Edits to a nanobody designed against a bacterial YcfA family protein

The target is a bacterial YcfA family protein with this sequence: MAIDFFKIRGLTAGEIIGALLADGFVWRKSRRGTSHRRYFHNDGRRVTVAFHGANTTFVPKTLKSMVEEQAGWTEDDLVRLGLMKR

The starting nanobody, numbered sequentially along its chain, is: EVQLLESGGGEVQPGGSLRLSCAASGFTFSDYFMSWYRQAPGKQREWVSTIDSEGNTFYAESVKGRFTISRDNAKNTLYLQMSSLRAEDTAVYYCATLSQADDDPSGPNKYYWGQGTLVTVKP

The predicted pose of the binder on its target:
């Protein structure tokens, strides 16, 4: 089922990170001091979040990449994680 | 050596409050993401809350509005203030600090766990 990105266009970094942590991802802090936060799941999924504060928002291309390509979330997952209302 | 020691667990009535503490040593506490997890009998360990090194806080949906994570970097101590406790909050609560990433992001997650502190909410 295709994700309705219009419904989630306002998601913030804080909301996405909370969902990542709830879905079993963990932040692995890089020794290189990058501003990009990398979240790792033991099933091999990885999500990069450009974090400039919890209220950071994302352009549509970036949001689609994070949610669909990197996190591998479906619309059912987004509802379960509290990021989308049906 | 990384050491995490939880305390503050006990029995409470529904609607009650407890404050959990986690004393940390063996690492630069202020640089680390700190988390609480919990595990009820017969269930998988589940994430409860995280506070990052900048003080941003994150909560599982089931505890939002009832639990507050905080840290005191001068005391190397992580806290979880629990209020409006329910029977389903009964679990062993674990303090965790999650891996320092190295240059190999494909490696497995490295976890350090405390021994846990039991919270029992009487039915």
């Amino acid at each position: 089922m295709a994700i309705d990105f219009f419904k989630i266009r306002g998601l913030t970094a804080g909301e996405i990170i909370g969902a990542l942590l709830a879905d079993g991802f963990v932040w692995r802090k890089s020794r290189r001091g990058t501003s990009h936060r990398r979240y790792f799941h033991n099933d091999g999924r990885r999500v990069t979040v450009a974090f400039h504060g919890a209220n950071t928002t994302f352009v549509p291309k970036t949001l689609k990449s994070m949610v669909e390509e990197q996190a591998g979330w479906t619309e059912d997952d987004l509802v379960r994680l509290g990021l989308m209302k049906r | 050596e990384v050491q995490l020691l939880e305390s503050g667990g006990g029995e409470v009535q529904p609607g009650g409050s407890l404050r959990l503490s986690c004393a940390a040593s063996g690492f630069t506490f202020s640089d680390y993401f700190m988390s609480w997890y919990r595990q009820a009998p017969g269930k998988q360990r589940e994430w409860v809350s995280t506070i990052d090194s900048e003080g941003n806080t994150f909560y599982a949906e089931s505890v939002k509005g009832r639990f507050t994570i905080s840290r005191d970097n001068a005391k190397n101590t992580l806290y979880l203030q629990m209020s409006s406790l329910r029977a389903e909050d009964t679990a062993v609560y674990y303090c965790a600090t999650l891996s320092q990433a190295d240059d190999d992001p494909s490696g497995p997650n490295k976890y350090y766990w405390g021994q846990g502190t039991l919270v029992t909410v009487k039915p």

All structures and effects on binding described here are predicted by computation, and none was measured experimentally.

The edit S106G, in the binder's CDR3, is predicted to be neutral. S106 has no consistent contact, and glycine only grazes target R28 and R46, while binder A101 loses its contact with R28. The serine side chain appears to contribute little, and the starting design remains the baseline.

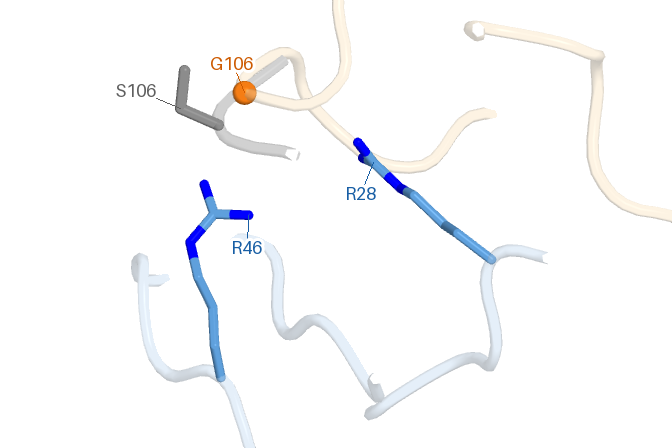
S106G beside target R28 and R46, with the old side chain in gray, the new one in orange and target residues in blue. Dashes in these pictures mark polar contacts in a single prediction; the text counts only contacts that most of the models share.

E54W, in CDR2, is computed to be strongly unfavorable. Binder E54 forms a salt bridge with target R37, whereas the variant has no reliably modelled binding position. Loss of the charge pair, the bulk of the indole, or both may be responsible.

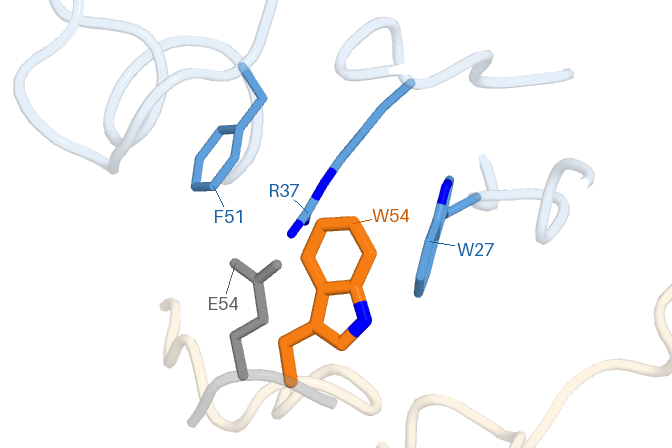
E54W with target W27, R37 and F51.

In CDR3, S106D is predicted to be neutral. Unlike serine, the aspartate forms a salt bridge with target R46, but binder A101 no longer rests against target R28. The gain and loss may offset each other, and the baseline is unchanged.

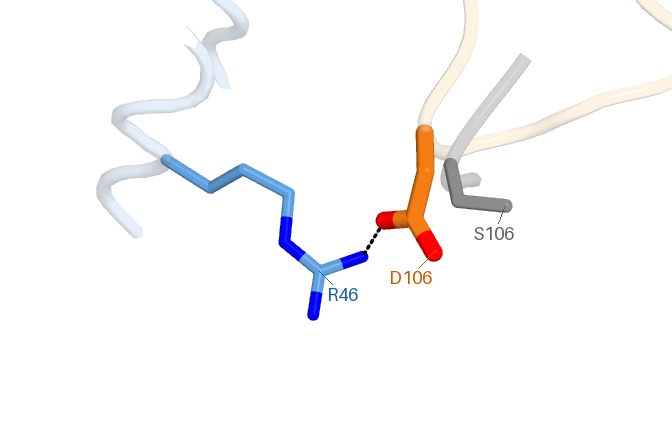
S106D with target R46.

The CDR3 variant N109M is predicted to be deleterious. Binder N109 lies against target V26 and hydrogen bonds to target N42 and the backbone of F40. Methionine cannot reproduce the amide's hydrogen bonds, which may explain why the variant's placement is uncertain.

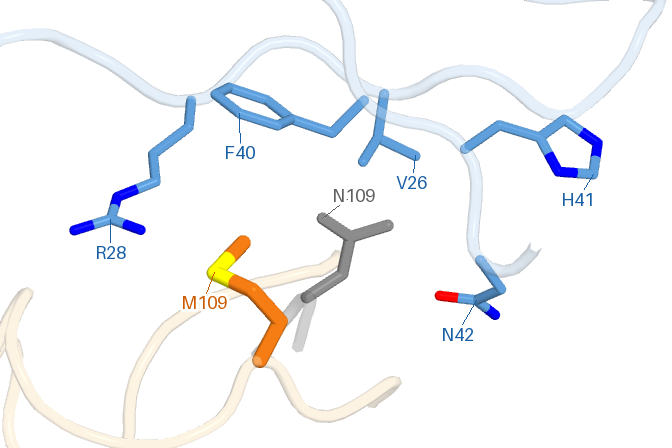
N109M among target V26, R28, F40, H41 and N42.

For T50L, in CDR2, the computed effect is strongly unfavorable. Binder T50 sits against L21 on a target helix, and with leucine no dependable complex emerges. Although leucine suits a nonpolar partner, it is probably too large for this space.

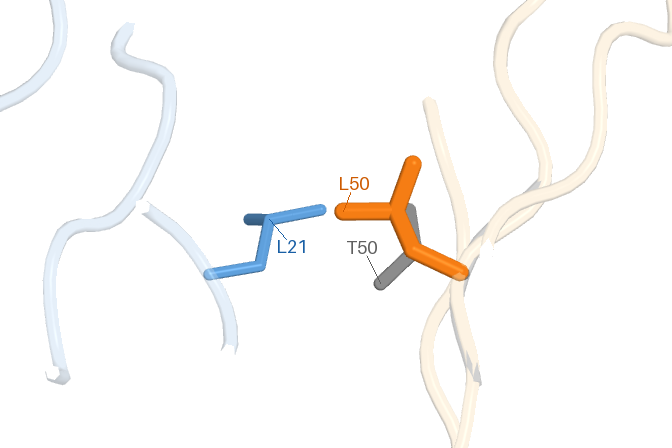
T50L near target L21, with the variant laid onto the baseline's pose.

Together, N56Y and S106D are predicted to be beneficial. Binder N56 touches target F51, and tyrosine extends that contact to G53, while binder D106 again pairs with target R46. Contacts from binder F33 to target W27 and binder A101 to target R28 are lost. Since S106D alone is neutral, the tyrosine probably supplies the gain, though the edits may cooperate. Both enter the baseline.

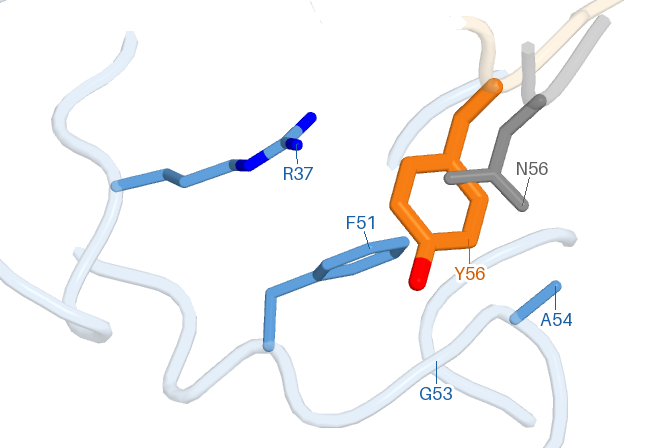
N56Y with target R37, F51, G53 and A54.

D52N, in CDR2, is predicted to be strongly deleterious. Binder D52 lies against target W27 and forms a salt bridge with R37. Asparagine has nearly the same shape, yet the variant cannot be placed with confidence, suggesting that the negative charge is what matters.

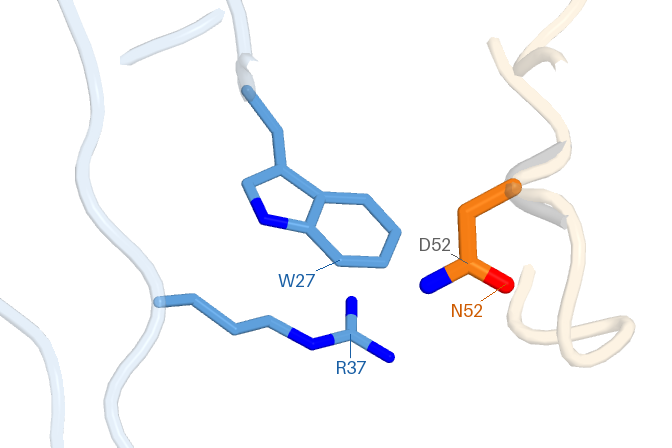
D52N near target W27 and R37, with the variant superimposed on the baseline's pose.

The edit Y56T is computed to be unfavorable. Threonine keeps the contact with target F51 but not with G53, and binder F33 regains its contact with target W27. A short side chain seems to cover this target loop less well than the ring, so Y56 stays.

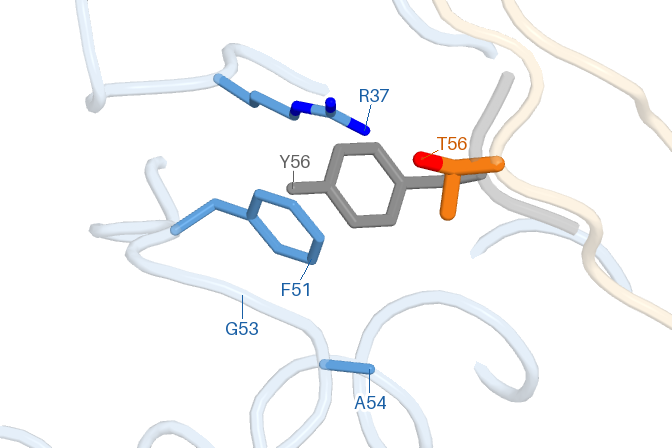
Y56T with target R37, F51, G53 and A54.

A variant combining D102E and N109D in CDR3 is computed to be strongly unfavorable. In the baseline, binder D102 touches target R31, while binder N109 rests on target V26 and N42 and hydrogen bonds to R28, N42 and the F40 backbone. The variant has no well-defined binding position. Aspartate lacks the amide's hydrogen-bond donor, a plausible cause, but the effects of the two edits cannot be separated.

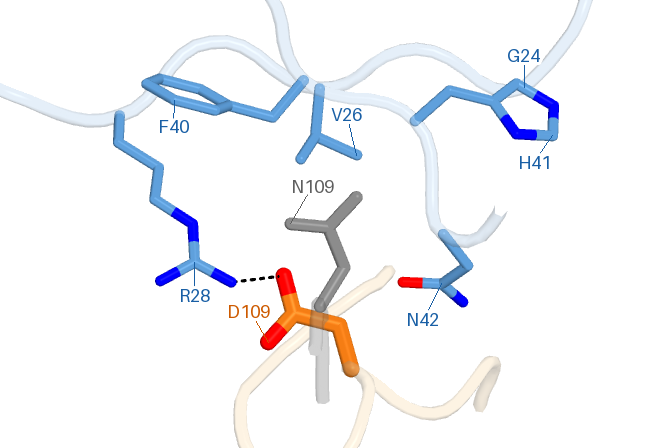
N109D among target V26, R28, F40 and N42.

With Y56Q, the predicted effect is strongly deleterious. The ring that covers target F51 and G53 is removed, and the modelled complex becomes unreliable. A flexible, polar glutamine is presumably a poor substitute, although the contacts do not explain why it fares worse than threonine.

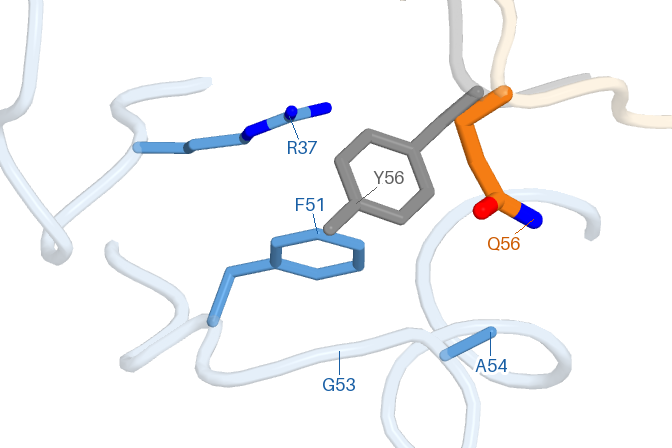
Y56Q with target R37, F51, G53 and A54.

Y111F, in CDR3, is predicted to be strongly beneficial and joins the baseline. Both rings lie against target V26, so the contacts do not account for the gain. One possibility is that the tyrosine hydroxyl is poorly accommodated beside this nonpolar side chain.

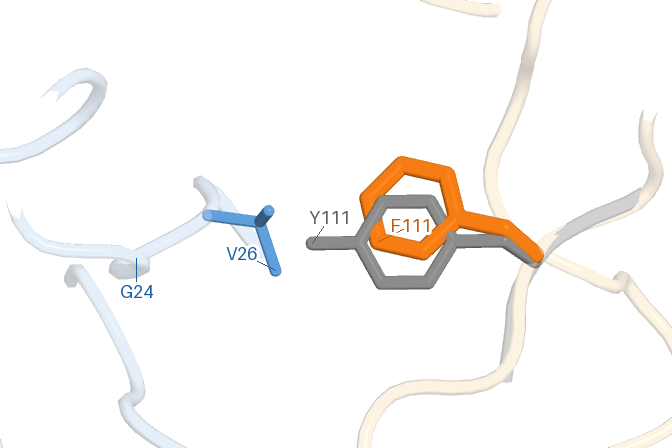
Y111F with target G24 and V26.

In CDR1, F33D is computed to be favorable. Binder F33 touches target V26 in the baseline, whereas aspartate forms a salt bridge with target K29, and binder E54 gains a contact with target W27. Pairing with the lysine appears more useful here than nonpolar contact. D33 is carried forward.

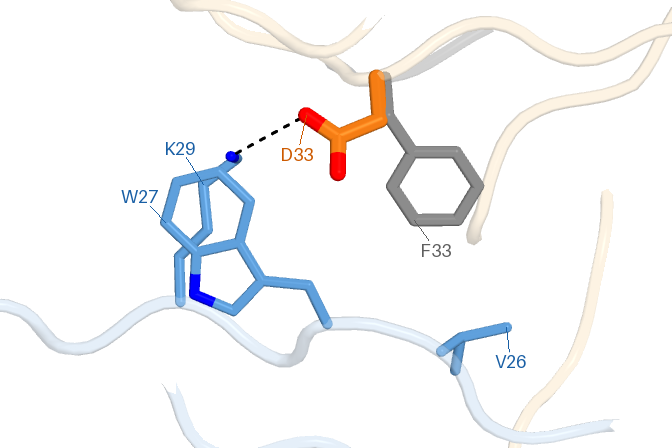
F33D with target V26, W27 and K29.

The pair F58S and P108S is predicted to be strongly deleterious. Binder F58, in CDR2, spans target G14, I17, G18 and L21, while binder P108, in CDR3, only brushes target R28 and N42. No trustworthy arrangement is found for the variant. Removing the ring from the helix is a likely cause, but losing proline could also loosen CDR3.

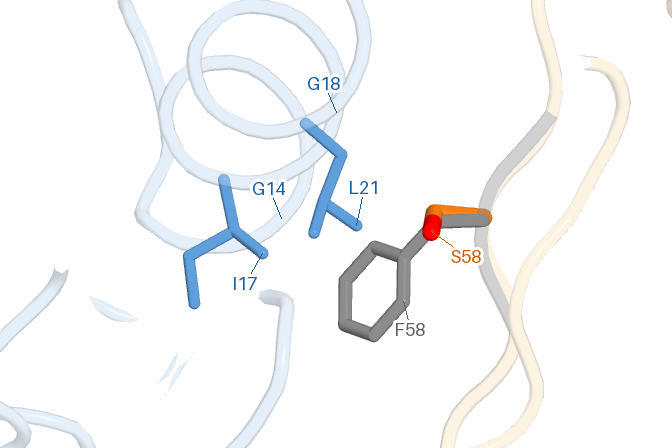
F58S near target G14, I17, G18 and L21, with the variant laid onto the baseline's pose.

Combining Y56W with F58H is computed to be strongly unfavorable. Tryptophan retains the tyrosine's contacts, now target F51, G53 and A54, while histidine keeps target I17 and L21 but loses G14 and G18. Binder E54 also leaves target W27, and binder N109 loses its packing against target N42 and its bond to the F40 backbone. Poorer coverage of the helix may contribute, though neither edit is tested alone.

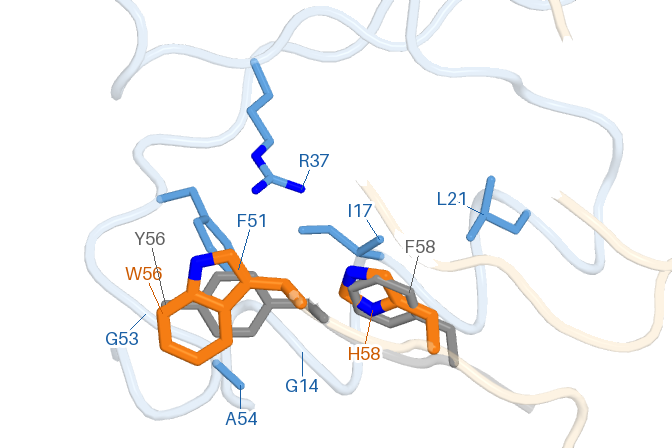
F58H and Y56W with target G14, I17, L21, F51, G53 and A54.

D33W is predicted to be strongly deleterious. Tryptophan gives up the salt bridge with target K29 to lie against V26 and W27 and hydrogen bond to the W27 backbone. Binder L98 gains a contact with target R28, but binder S53, E54 and Y56 lose theirs with target K29, W27 and A54, respectively. The added packing apparently cannot make up for these losses, particularly at K29.

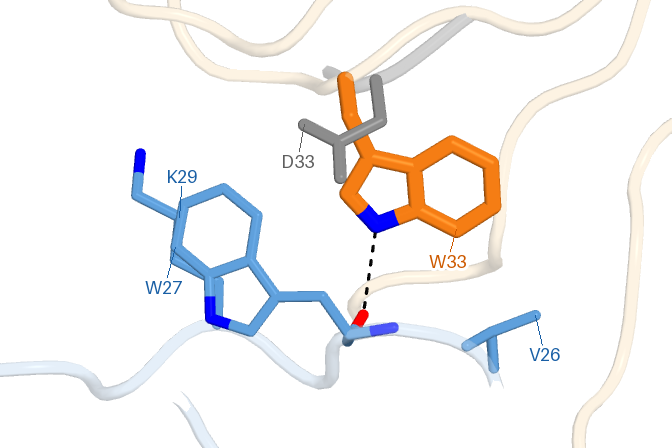
D33W with target V26, W27 and K29.

The computed effect of F58I is strongly unfavorable. Phenylalanine covers target G14, I17, G18 and L21, whereas the isoleucine variant has no convincing placement. Hydrophobicity alone seems insufficient, perhaps because the two glycines leave a flat helical surface better matched by a ring than by a branched chain.

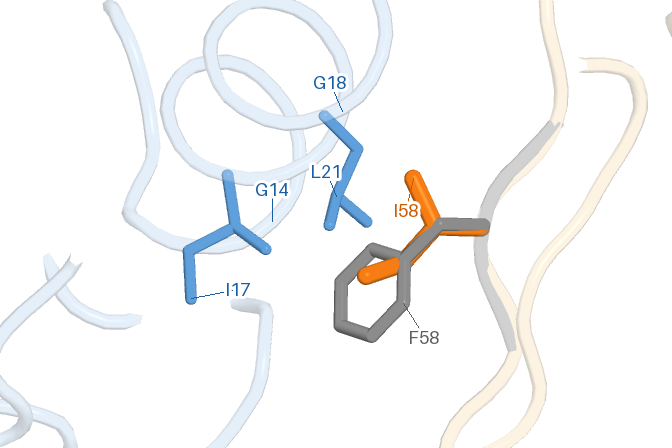
F58I near target G14, I17, G18 and L21, with the variant superimposed on the baseline's pose.

F111E is predicted to be deleterious. Glutamate loses the ring's contact with target V26 and only skims N42. Binder S53, Y56 and E61 also lose contacts with target K29, A54 and G82, respectively. A charged group is probably a poor partner for the valine, and F111 is retained.

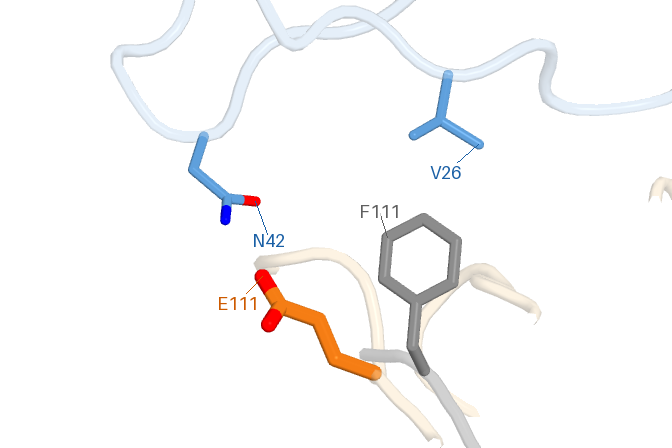
F111E with target V26 and N42.

The best design carries F33D, N56Y, S106D and Y111F, has a confidently modelled interface, and is predicted to be much more favorable than the start. Its sequence is: EVQLLESGGGEVQPGGSLRLSCAASGFTFSDYDMSWYRQAPGKQREWVSTIDSEGYTFYAESVKGRFTISRDNAKNTLYLQMSSLRAEDTAVYYCATLSQADDDPDGPNKFYWGQGTLVTVKP

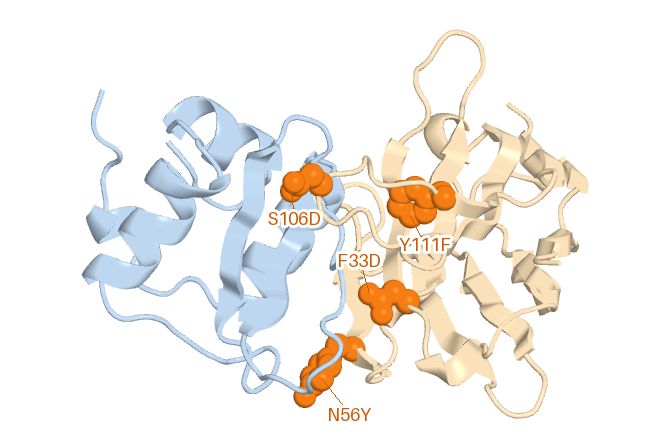
The final complex, with the target in pale blue, the binder in pale orange and side chains that differ from the start as orange spheres.

Against this target, the predictions favor aromatic rings on the nonpolar surfaces and acidic side chains opposite the basic residues. Binder F58 covers the target helix from G14 to L21, alongside binder W47 and a small T50. Tyrosine is the preferred residue tried at binder position 56, against target F51, G53 and A54, and phenylalanine at 111, against target V26. Binder D52 and E54 pair with target R37, and binder D33 with target K29. Binder D106 pairs with target R46, though it brings no predicted benefit alone. Binder position 109 favors asparagine, which hydrogen bonds to target R28, F40 and N42.

The predictions argue against removing the binder's charges at 33, 52 or 54, enlarging T50, replacing the rings at 56, 58 or 111 with nonaromatic side chains, and giving up the amide at 109. Even conservative edits deserve individual evaluation, since removing a single charge or hydroxyl can greatly change the computed outcome.